Engineer: How does a nanobody grip a surface where aromatic and aliphatic side chains sit among charges of both signs? That is the problem posed by the ArnR1-like winged helix-turn-helix domain-containing protein from a Thermoplasmatales archaeon.

The target is: MIEEVAEDILLALLVHNVENKGGWVGKDYLRIKVNNDIDDALSFLEKNGFIEIKDENHLRITESGISYILDRV

The starting nanobody is: QVKLQESGGGLVQPGGSLRLSCASSVPNFRNYDMGWYRQAPGKQRELVAGIFYDGLIYYADSVKGRFTISRDDAKNTVFLQMNSLTTEDTAVYYCNALYVGPEPGLEYWGQGTQVTVSS

Co-folded model of the target and the binder:
């Protein structure tokens, strides 16, 4: 389900954010870490303002994304 | 300014081995995800092997057990050892470096090195 993949994405990005003080993550790393097709979930997350995408290949969790996933865990 | 220089490609018989090297001038090499991609004629570029900032290593299913990626952070170099090569491995191989720190958009590609496996 898109919601499950989206949550897995946000959790991976949150861990990266904490470990690397808010740095950017590559799309291929994320796809491999989540071990799933992420394209639809990424579109959903970007549309809702939970992630930021640069140059189609760099992703970062937003403050809204952090708040969202923290309320669900 | 930043350059990735691949070397080690060439012509090899099936069953042979090659070792690719990618020398990098990126600053703070440890903060980059490093990858080897390949592109055969008429095909999309595919990630063959990756060695990521957190130590995660990835291999495409088609190369598992035959290829080994490694990095030498002191020399700013990433390697791809390719064993048991087949004609399906024929492609241009590209080194990629993607910065995983606070600045967005820092990604670099090498010019590519040709690997040809033919009997």
């Amino acid at each position: 389900m898109i919601e499950e993949v989206a949550e897995d994405i946000l959790l991976a990005l949150l861990v990266h954010n904490v470990e690397n003080k808010g740095g950017w993550v590559g799309k291929d790393y994320l796809r491999i870490k989540v071990n799933n097709d992420i394209d639809d979930a990424l579109s959903f997350l970007e549309k809702n303002g939970f992630i930021e995408i640069k140059d189609e290949n760099h992703l970062r969790i937003t403050e809204s994304g952090i708040s969202y996933i923290l309320d669900r865990v | 300014q930043v350059k990735l220089q691949e070397s080690g490609g060439g012509l090899v018989q099936p069953g042979g081995s090659l070792r690719l090297s990618c020398a990098s001038s990126v600053p703070n090499f440890r903060n980059y995800d490093m990858g080897w991609y390949r592109q055969a004629p008429g095909k999309q570029r595919e990630l063959v092997a990756g060695i990521f900032y957190d130590g995660l290593i990835y291999y495409a299913d088609s190369v598992k057990g035959r290829f080994t990626i490694s990095r030498d952070d002191a020399k700013n170099t990433v390697f791809l050892q390719m064993n048991s090569l087949t004609t399906e491995d024929t492609a241009v191989y590209y080194c990629n470096a993607l910065y995983v720190g606070p600045e967005p958009g820092l990604e670099y590609w090498g010019q590519g090195t040709q690997v040809t496996v033919s009997s």

Analyst: All structures and outcomes here are computed predictions, with nothing measured. Numbering runs sequentially along each chain, without an antibody scheme. The binder's CDR2 loop meets the target's helices around Tyr29, while CDR3 lies along Trp24 and His58.

Engineer: Each change is to the binder. In CDR3, Tyr99 hydrogen-bonds through its backbone to target His58. Is Tyr99His an improvement?

Analyst: No, predicted binding is neither better nor worse. His99 only grazes target Trp24 and His58, so the tyrosine ring probably contributes little. The starting design remains the current lead.

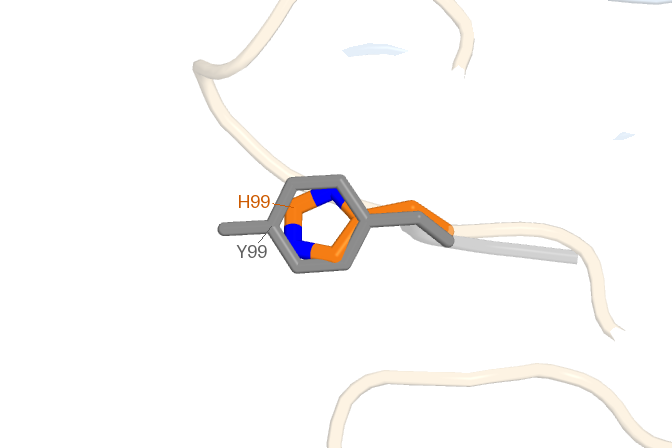
Tyr99His, with no target residue close enough to draw; close-ups show old side chains gray, new ones orange and target residues blue. These views use one predicted model apiece and draw its polar contacts as dashes; the discussion ignores those that don't recur across predictions.

Engineer: In CDR2, Phe52 rests on target Tyr29 and Ile32, and Tyr53 on His16 and Tyr29, hydrogen-bonding to His16. Gly101 in CDR3 pairs backbones with target Trp24. What would you expect from Phe52Leu+Tyr53Arg+Gly101Val?

Analyst: Expect much weaker binding. No reliable complex emerges. Losing aromatic packing could explain it, but no single change can be blamed.

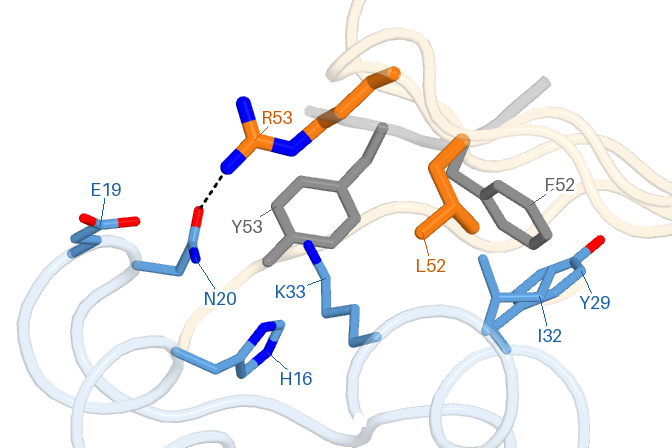
Phe52Leu+Tyr53Arg near target His16, Tyr29 and Ile32.

Engineer: Asp54 in CDR2 packs against and hydrogen-bonds to target Tyr29, and forms a salt bridge with Lys33. Asp54Phe: keep, cut, or indifferent?

Analyst: Cut; predicted binding worsens, and the binder's placement becomes uncertain. A phenyl ring can replace neither polar interaction, which may be why.

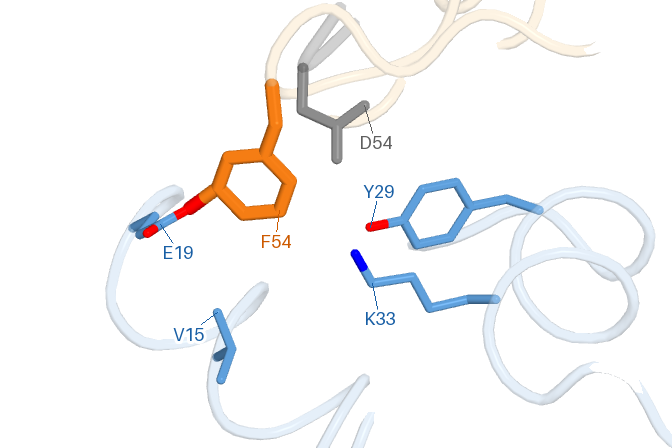
Asp54Phe near target Glu19, Tyr29 and Lys33.

Engineer: Is Asp54Gln, at that same contact with target Tyr29 and Lys33, going to bind worse?

Analyst: No, it is predicted to bind better and becomes the current lead. Gln54 hydrogen-bonds to target Glu19 instead. Binder Tyr53 trades its bond to His16 for bonds to Glu19 and Asn20, and Phe52 reaches target Asp28. This network seems to repay the lost salt bridge.

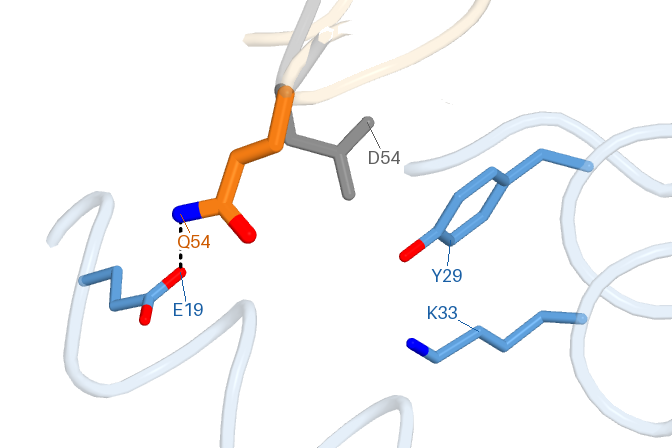
Asp54Gln near target Glu19, Tyr29 and Lys33.

Engineer: Gly101 has its backbone bond to target Trp24. Estimate whether Gly101Gln improves, impairs, or maintains binding.

Analyst: It likely impairs it. Gln101 hydrogen-bonds to target His16 and the Trp24 backbone, but binder Tyr53 and Gln54 both lose their bonds to Glu19. The new bonds apparently cost more than they bring.

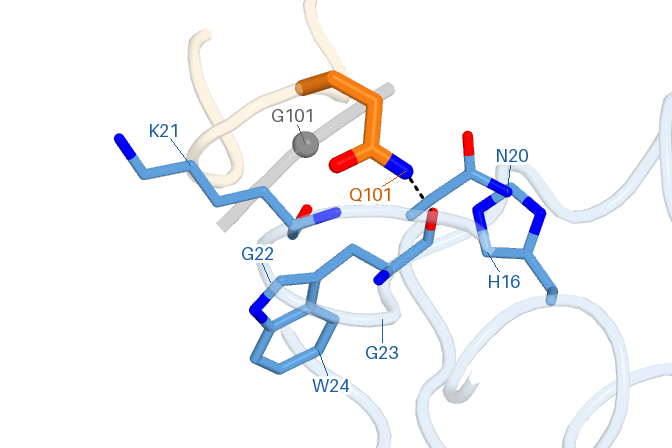
Gly101Gln near target His16, Asn20 and Trp24.

Engineer: Leu98 in CDR3 lies against target Gly26 and His58. Is Leu98Asp a stronger binder?

Analyst: No, it is predicted to bind about as well, so Leu98 stays. Asp98 touches and hydrogen-bonds to target His58, while binder Gly101 and Pro104 lose their hold on Trp24. Gain and loss may cancel.

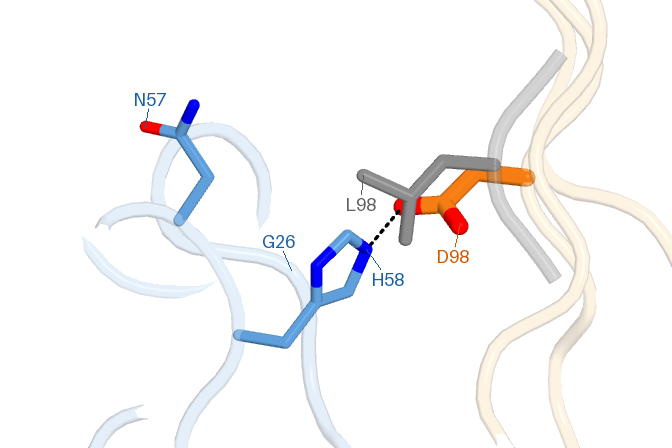
Leu98Asp near target Gly26, Asn57 and His58.

Engineer: Tyr53 now sits against target His16, Asn20 and Tyr29, hydrogen-bonding to Glu19 and Asn20. Does Tyr53Asn improve binding?

Analyst: No, the prediction is a regression. Asn53 hardly reaches those helical residues. It is polar, but probably too short to replace the ring and its hydroxyl.

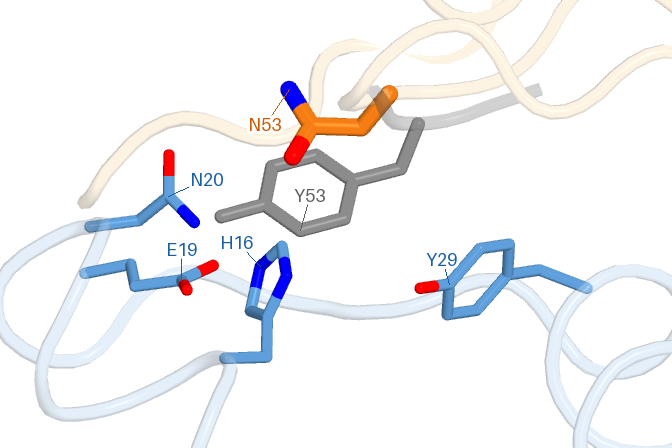
Tyr53Asn near target His16, Glu19, Asn20 and Tyr29.

Engineer: Asp33 in CDR1 skims target Tyr29, Phe52 contacts Asp28, Tyr29 and Ile32, and Pro102 in CDR3 brushes Gly23 and Trp24. What should I expect from Asp33Glu+Phe52Trp+Pro102Ser?

Analyst: Expect far weaker binding, with no dependable pose. Tryptophan might crowd the space that phenylalanine fills, though this trial cannot separate the changes.

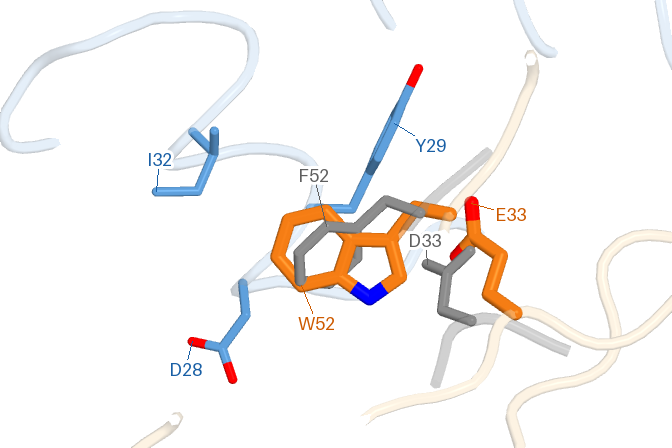
Asp33Glu+Phe52Trp near target Asp28, Tyr29 and Ile32.

Engineer: Leu56 in CDR2 nestles against target Tyr29 and Ile32. What is your call on Leu56Tyr?

Analyst: Cut; predicted binding worsens sharply, and the complex cannot be placed with confidence. A long, rigid phenol may not fit where the branched leucine does.

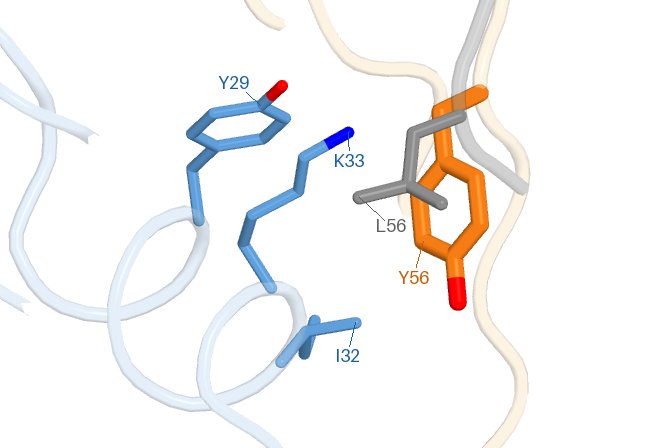
Leu56Tyr near target Tyr29, Ile32 and Lys33.

Engineer: Will Tyr53Leu, replacing the ring that bonds to target Glu19 and Asn20, bind worse?

Analyst: Yes, far worse in the prediction, which settles on no trustworthy arrangement. Since asparagine also falls short, this position seems to need size and hydrogen bonding together.

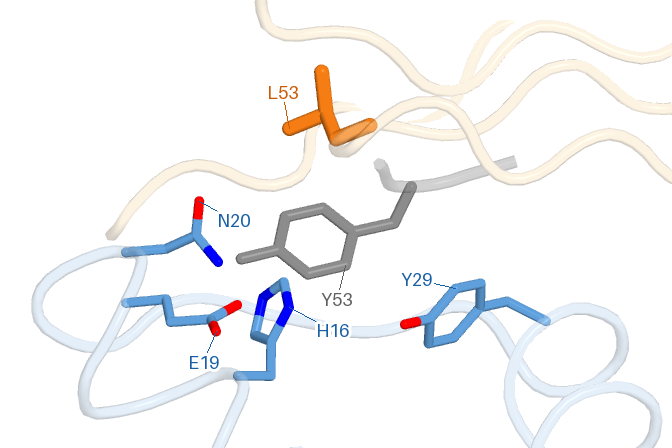
Tyr53Leu near target His16, Glu19, Asn20 and Tyr29.

Engineer: Back to Leu56, on target Tyr29 and Ile32. How do you estimate Leu56Phe affects binding?

Analyst: It likely impairs it. Phe56 keeps those contacts and adds target Lys33, but binder Leu47 and Phe52 come off Asp28, and Leu98 off Gly26. Aromatic bulk here may push the rest of the binder out of position.

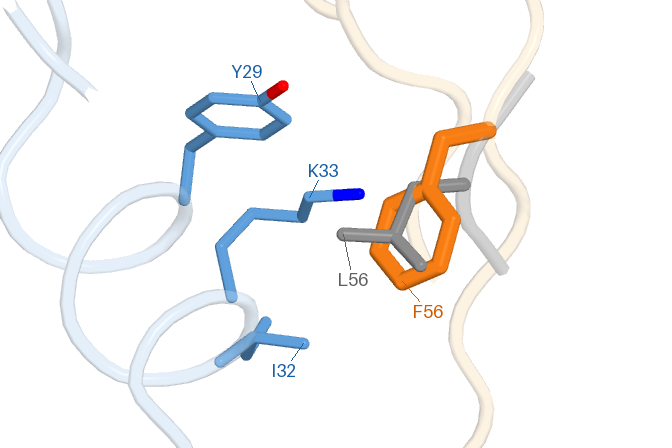
Leu56Phe near target Tyr29, Ile32 and Lys33.

Engineer: Gly105 in CDR3 makes a backbone hydrogen bond to target His58. Is Gly105Lys stronger?

Analyst: No, it is a weaker binder by prediction. Lys105 lies against target Lys54 and His58 and forms a salt bridge with Asp55, but the backbone bond goes, as does packing by binder Leu98 and Pro104. An exposed salt bridge may be too little compensation.

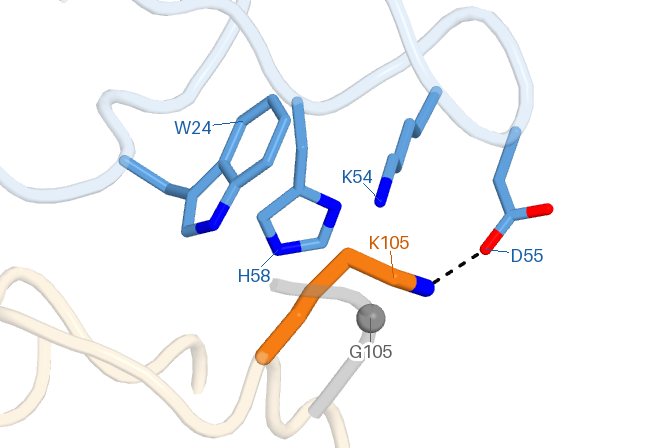
Gly105Lys near target Lys54, Asp55 and His58.

Engineer: Leu98 still covers target Gly26 and His58. Is Leu98Lys an improvement?

Analyst: No, a large predicted regression, without a credible docked structure. Aspartate is tolerated here, so lysine's length or positive charge is a likelier problem than polarity itself.

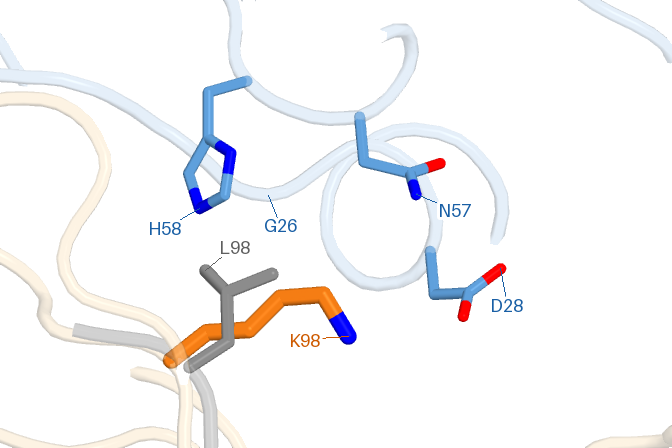
Leu98Lys near target Gly26, Asp28 and His58.

Engineer: Met34 in CDR1 has no steady target contact, Leu98 touches target Gly26 and His58, and Pro104 in CDR3 leans on Trp24 and Lys54. What would you expect from Met34Leu+Leu98Asp+Pro104Gly?

Analyst: Expect stronger binding; all three carry into the current lead. Asp98 hydrogen-bonds to target His58, Gly104 makes only slight contact, and Leu34 still has no steady partner. Binder Glu107 settles against His58 but loses its bond to Asn57, and Gly105 loses its backbone bond. Leu98Asp alone is neutral, so the gain presumably needs one or both companions.

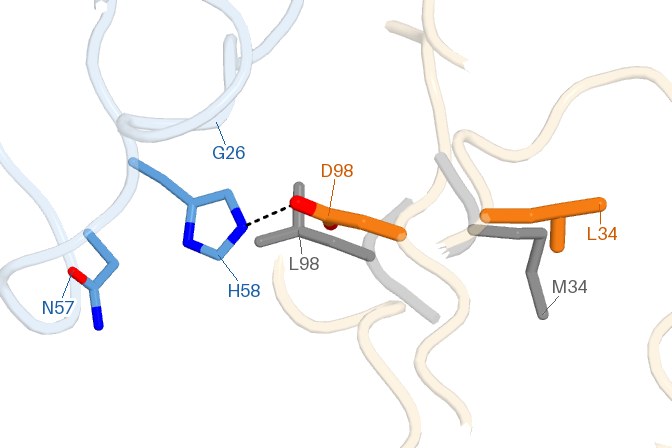
Met34Leu+Leu98Asp, with target Gly26, Asn57 and His58.

Engineer: In this lead, Gly101 only grazes target Gly23 and Trp24. Gly101Gln: keep, cut, or indifferent?

Analyst: Cut; modelled binding worsens. Gln101 merely skims target Asn20, Gly23 and Trp24, while binder Phe52 regains Asp28. The contacts do not explain the decline.

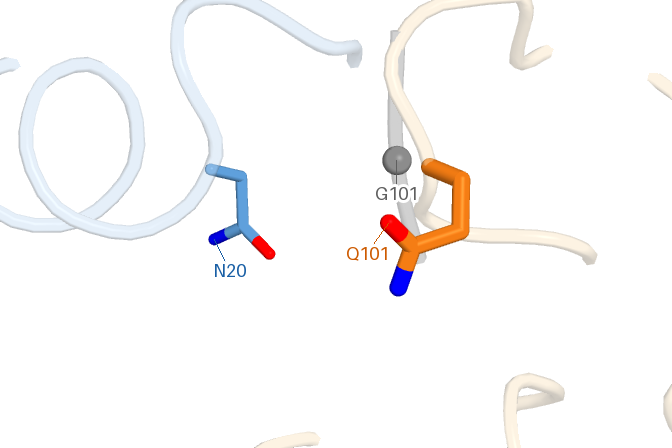
Gly101Gln near target Asn20.

Engineer: Gly105 is now just in reach of target Lys54. Is Gly105Pro going to bind worse?

Analyst: No, better by prediction, making it the current lead. Pro105 fits against target Trp24, Lys54 and His58, and binder Gly104 gains a backbone bond to Trp24. Proline probably stiffens the loop and offers the aromatic rings a compact surface. Unlike lysine earlier, it also has no backbone bond to displace.

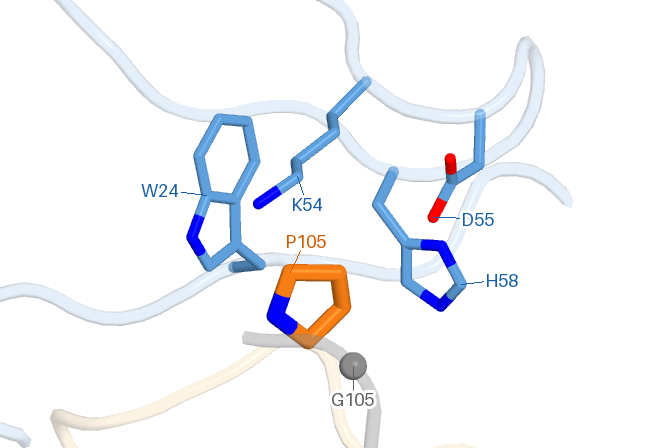
Gly105Pro near target Trp24, Lys54 and His58.

Engineer: With that proline in place, Gly101 lightly touches target Asn20, Gly23 and Trp24. What is your estimate for Gly101Gln here?

Analyst: It likely impairs binding severely. Gln101 makes little contact, and although binder Pro102 meets target Gly23, Tyr53 loses packing with Glu19 and Leu56 with Lys33. Glutamine fares worse in each background, suggesting that the loop needs glycine's backbone freedom.

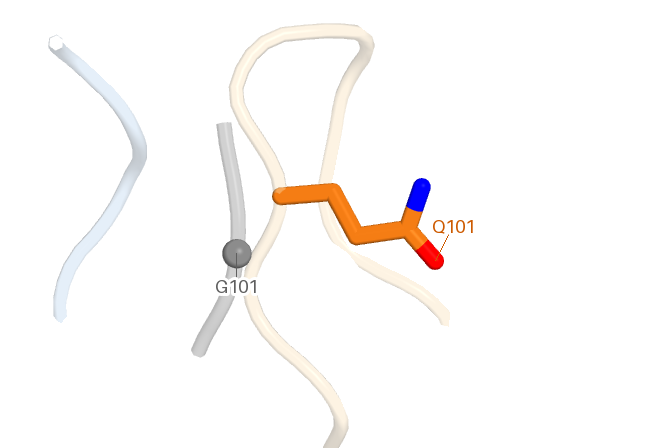
Gly101Gln, with no target residue close enough to draw.

Engineer: Gln54 hydrogen-bonds to target Glu19. Is Gln54Asp, which restores the starting residue, a stronger binder?

Analyst: Yes, predicted stronger, and it becomes the current lead. Asp54 recovers its packing and hydrogen bond with target Tyr29 and its salt bridge with Lys33. Binder Val100 gains contact with Asn20, while Tyr53 loses its bond there. Glutamine is favored earlier, so the better choice apparently depends on the rest of the binder, perhaps the remodelled CDR3.

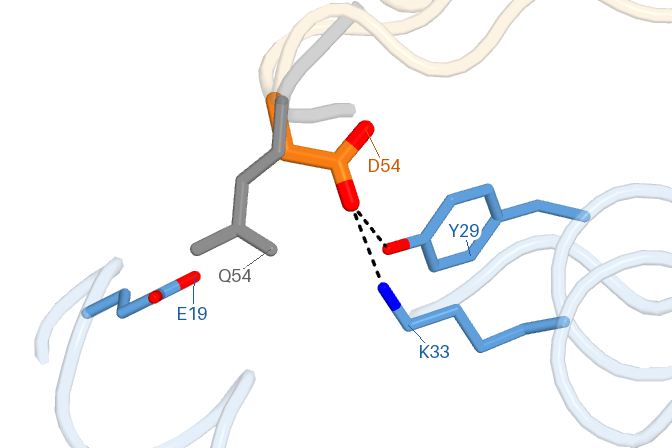
Gln54Asp near target Glu19, Tyr29 and Lys33.

Engineer: Which design is best overall?

Analyst: This one, carrying Met34Leu+Leu98Asp+Pro104Gly+Gly105Pro. It has a confidently modelled interface and is predicted to bind far better than the start.

Its sequence is: QVKLQESGGGLVQPGGSLRLSCASSVPNFRNYDLGWYRQAPGKQRELVAGIFYDGLIYYADSVKGRFTISRDDAKNTVFLQMNSLTTEDTAVYYCNADYVGPEGPLEYWGQGTQVTVSS

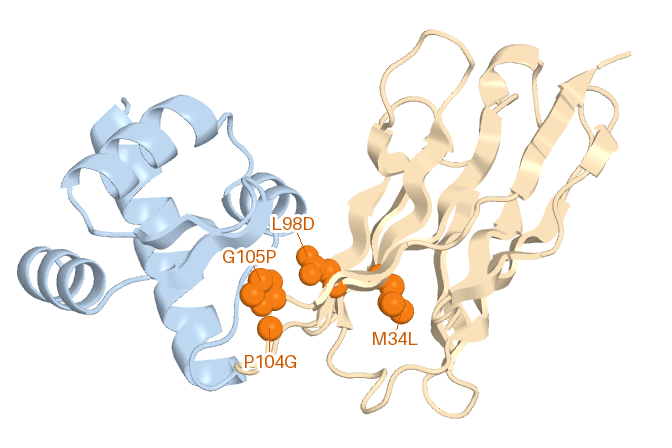
The final complex, with the target pale blue, the binder pale orange and side chains that differ from the start as orange spheres.

Engineer: So what does this target want from a binder?

Analyst: Against the target's helices, the predictions favor Tyr53 for its ring and its bond to Glu19, leucine at 56, and a polar residue at 54, finally aspartate paired with Tyr29 and Lys33. Binder Phe52 and Tyr58 cover target Ile32, and framework Tyr37 and Leu47 meet Asp28, though none of these is tested alone. In CDR3, they favor glycine at 101, Asp98 bonding to target His58, and Gly104 followed by Pro105 against Trp24.

They disfavor replacing Tyr53 with smaller residues, phenylalanine at 54, aromatic bulk at 56, lysine at 98 or 105, and glutamine at 101. A new contact tends to be a poor trade when it unseats existing ones elsewhere.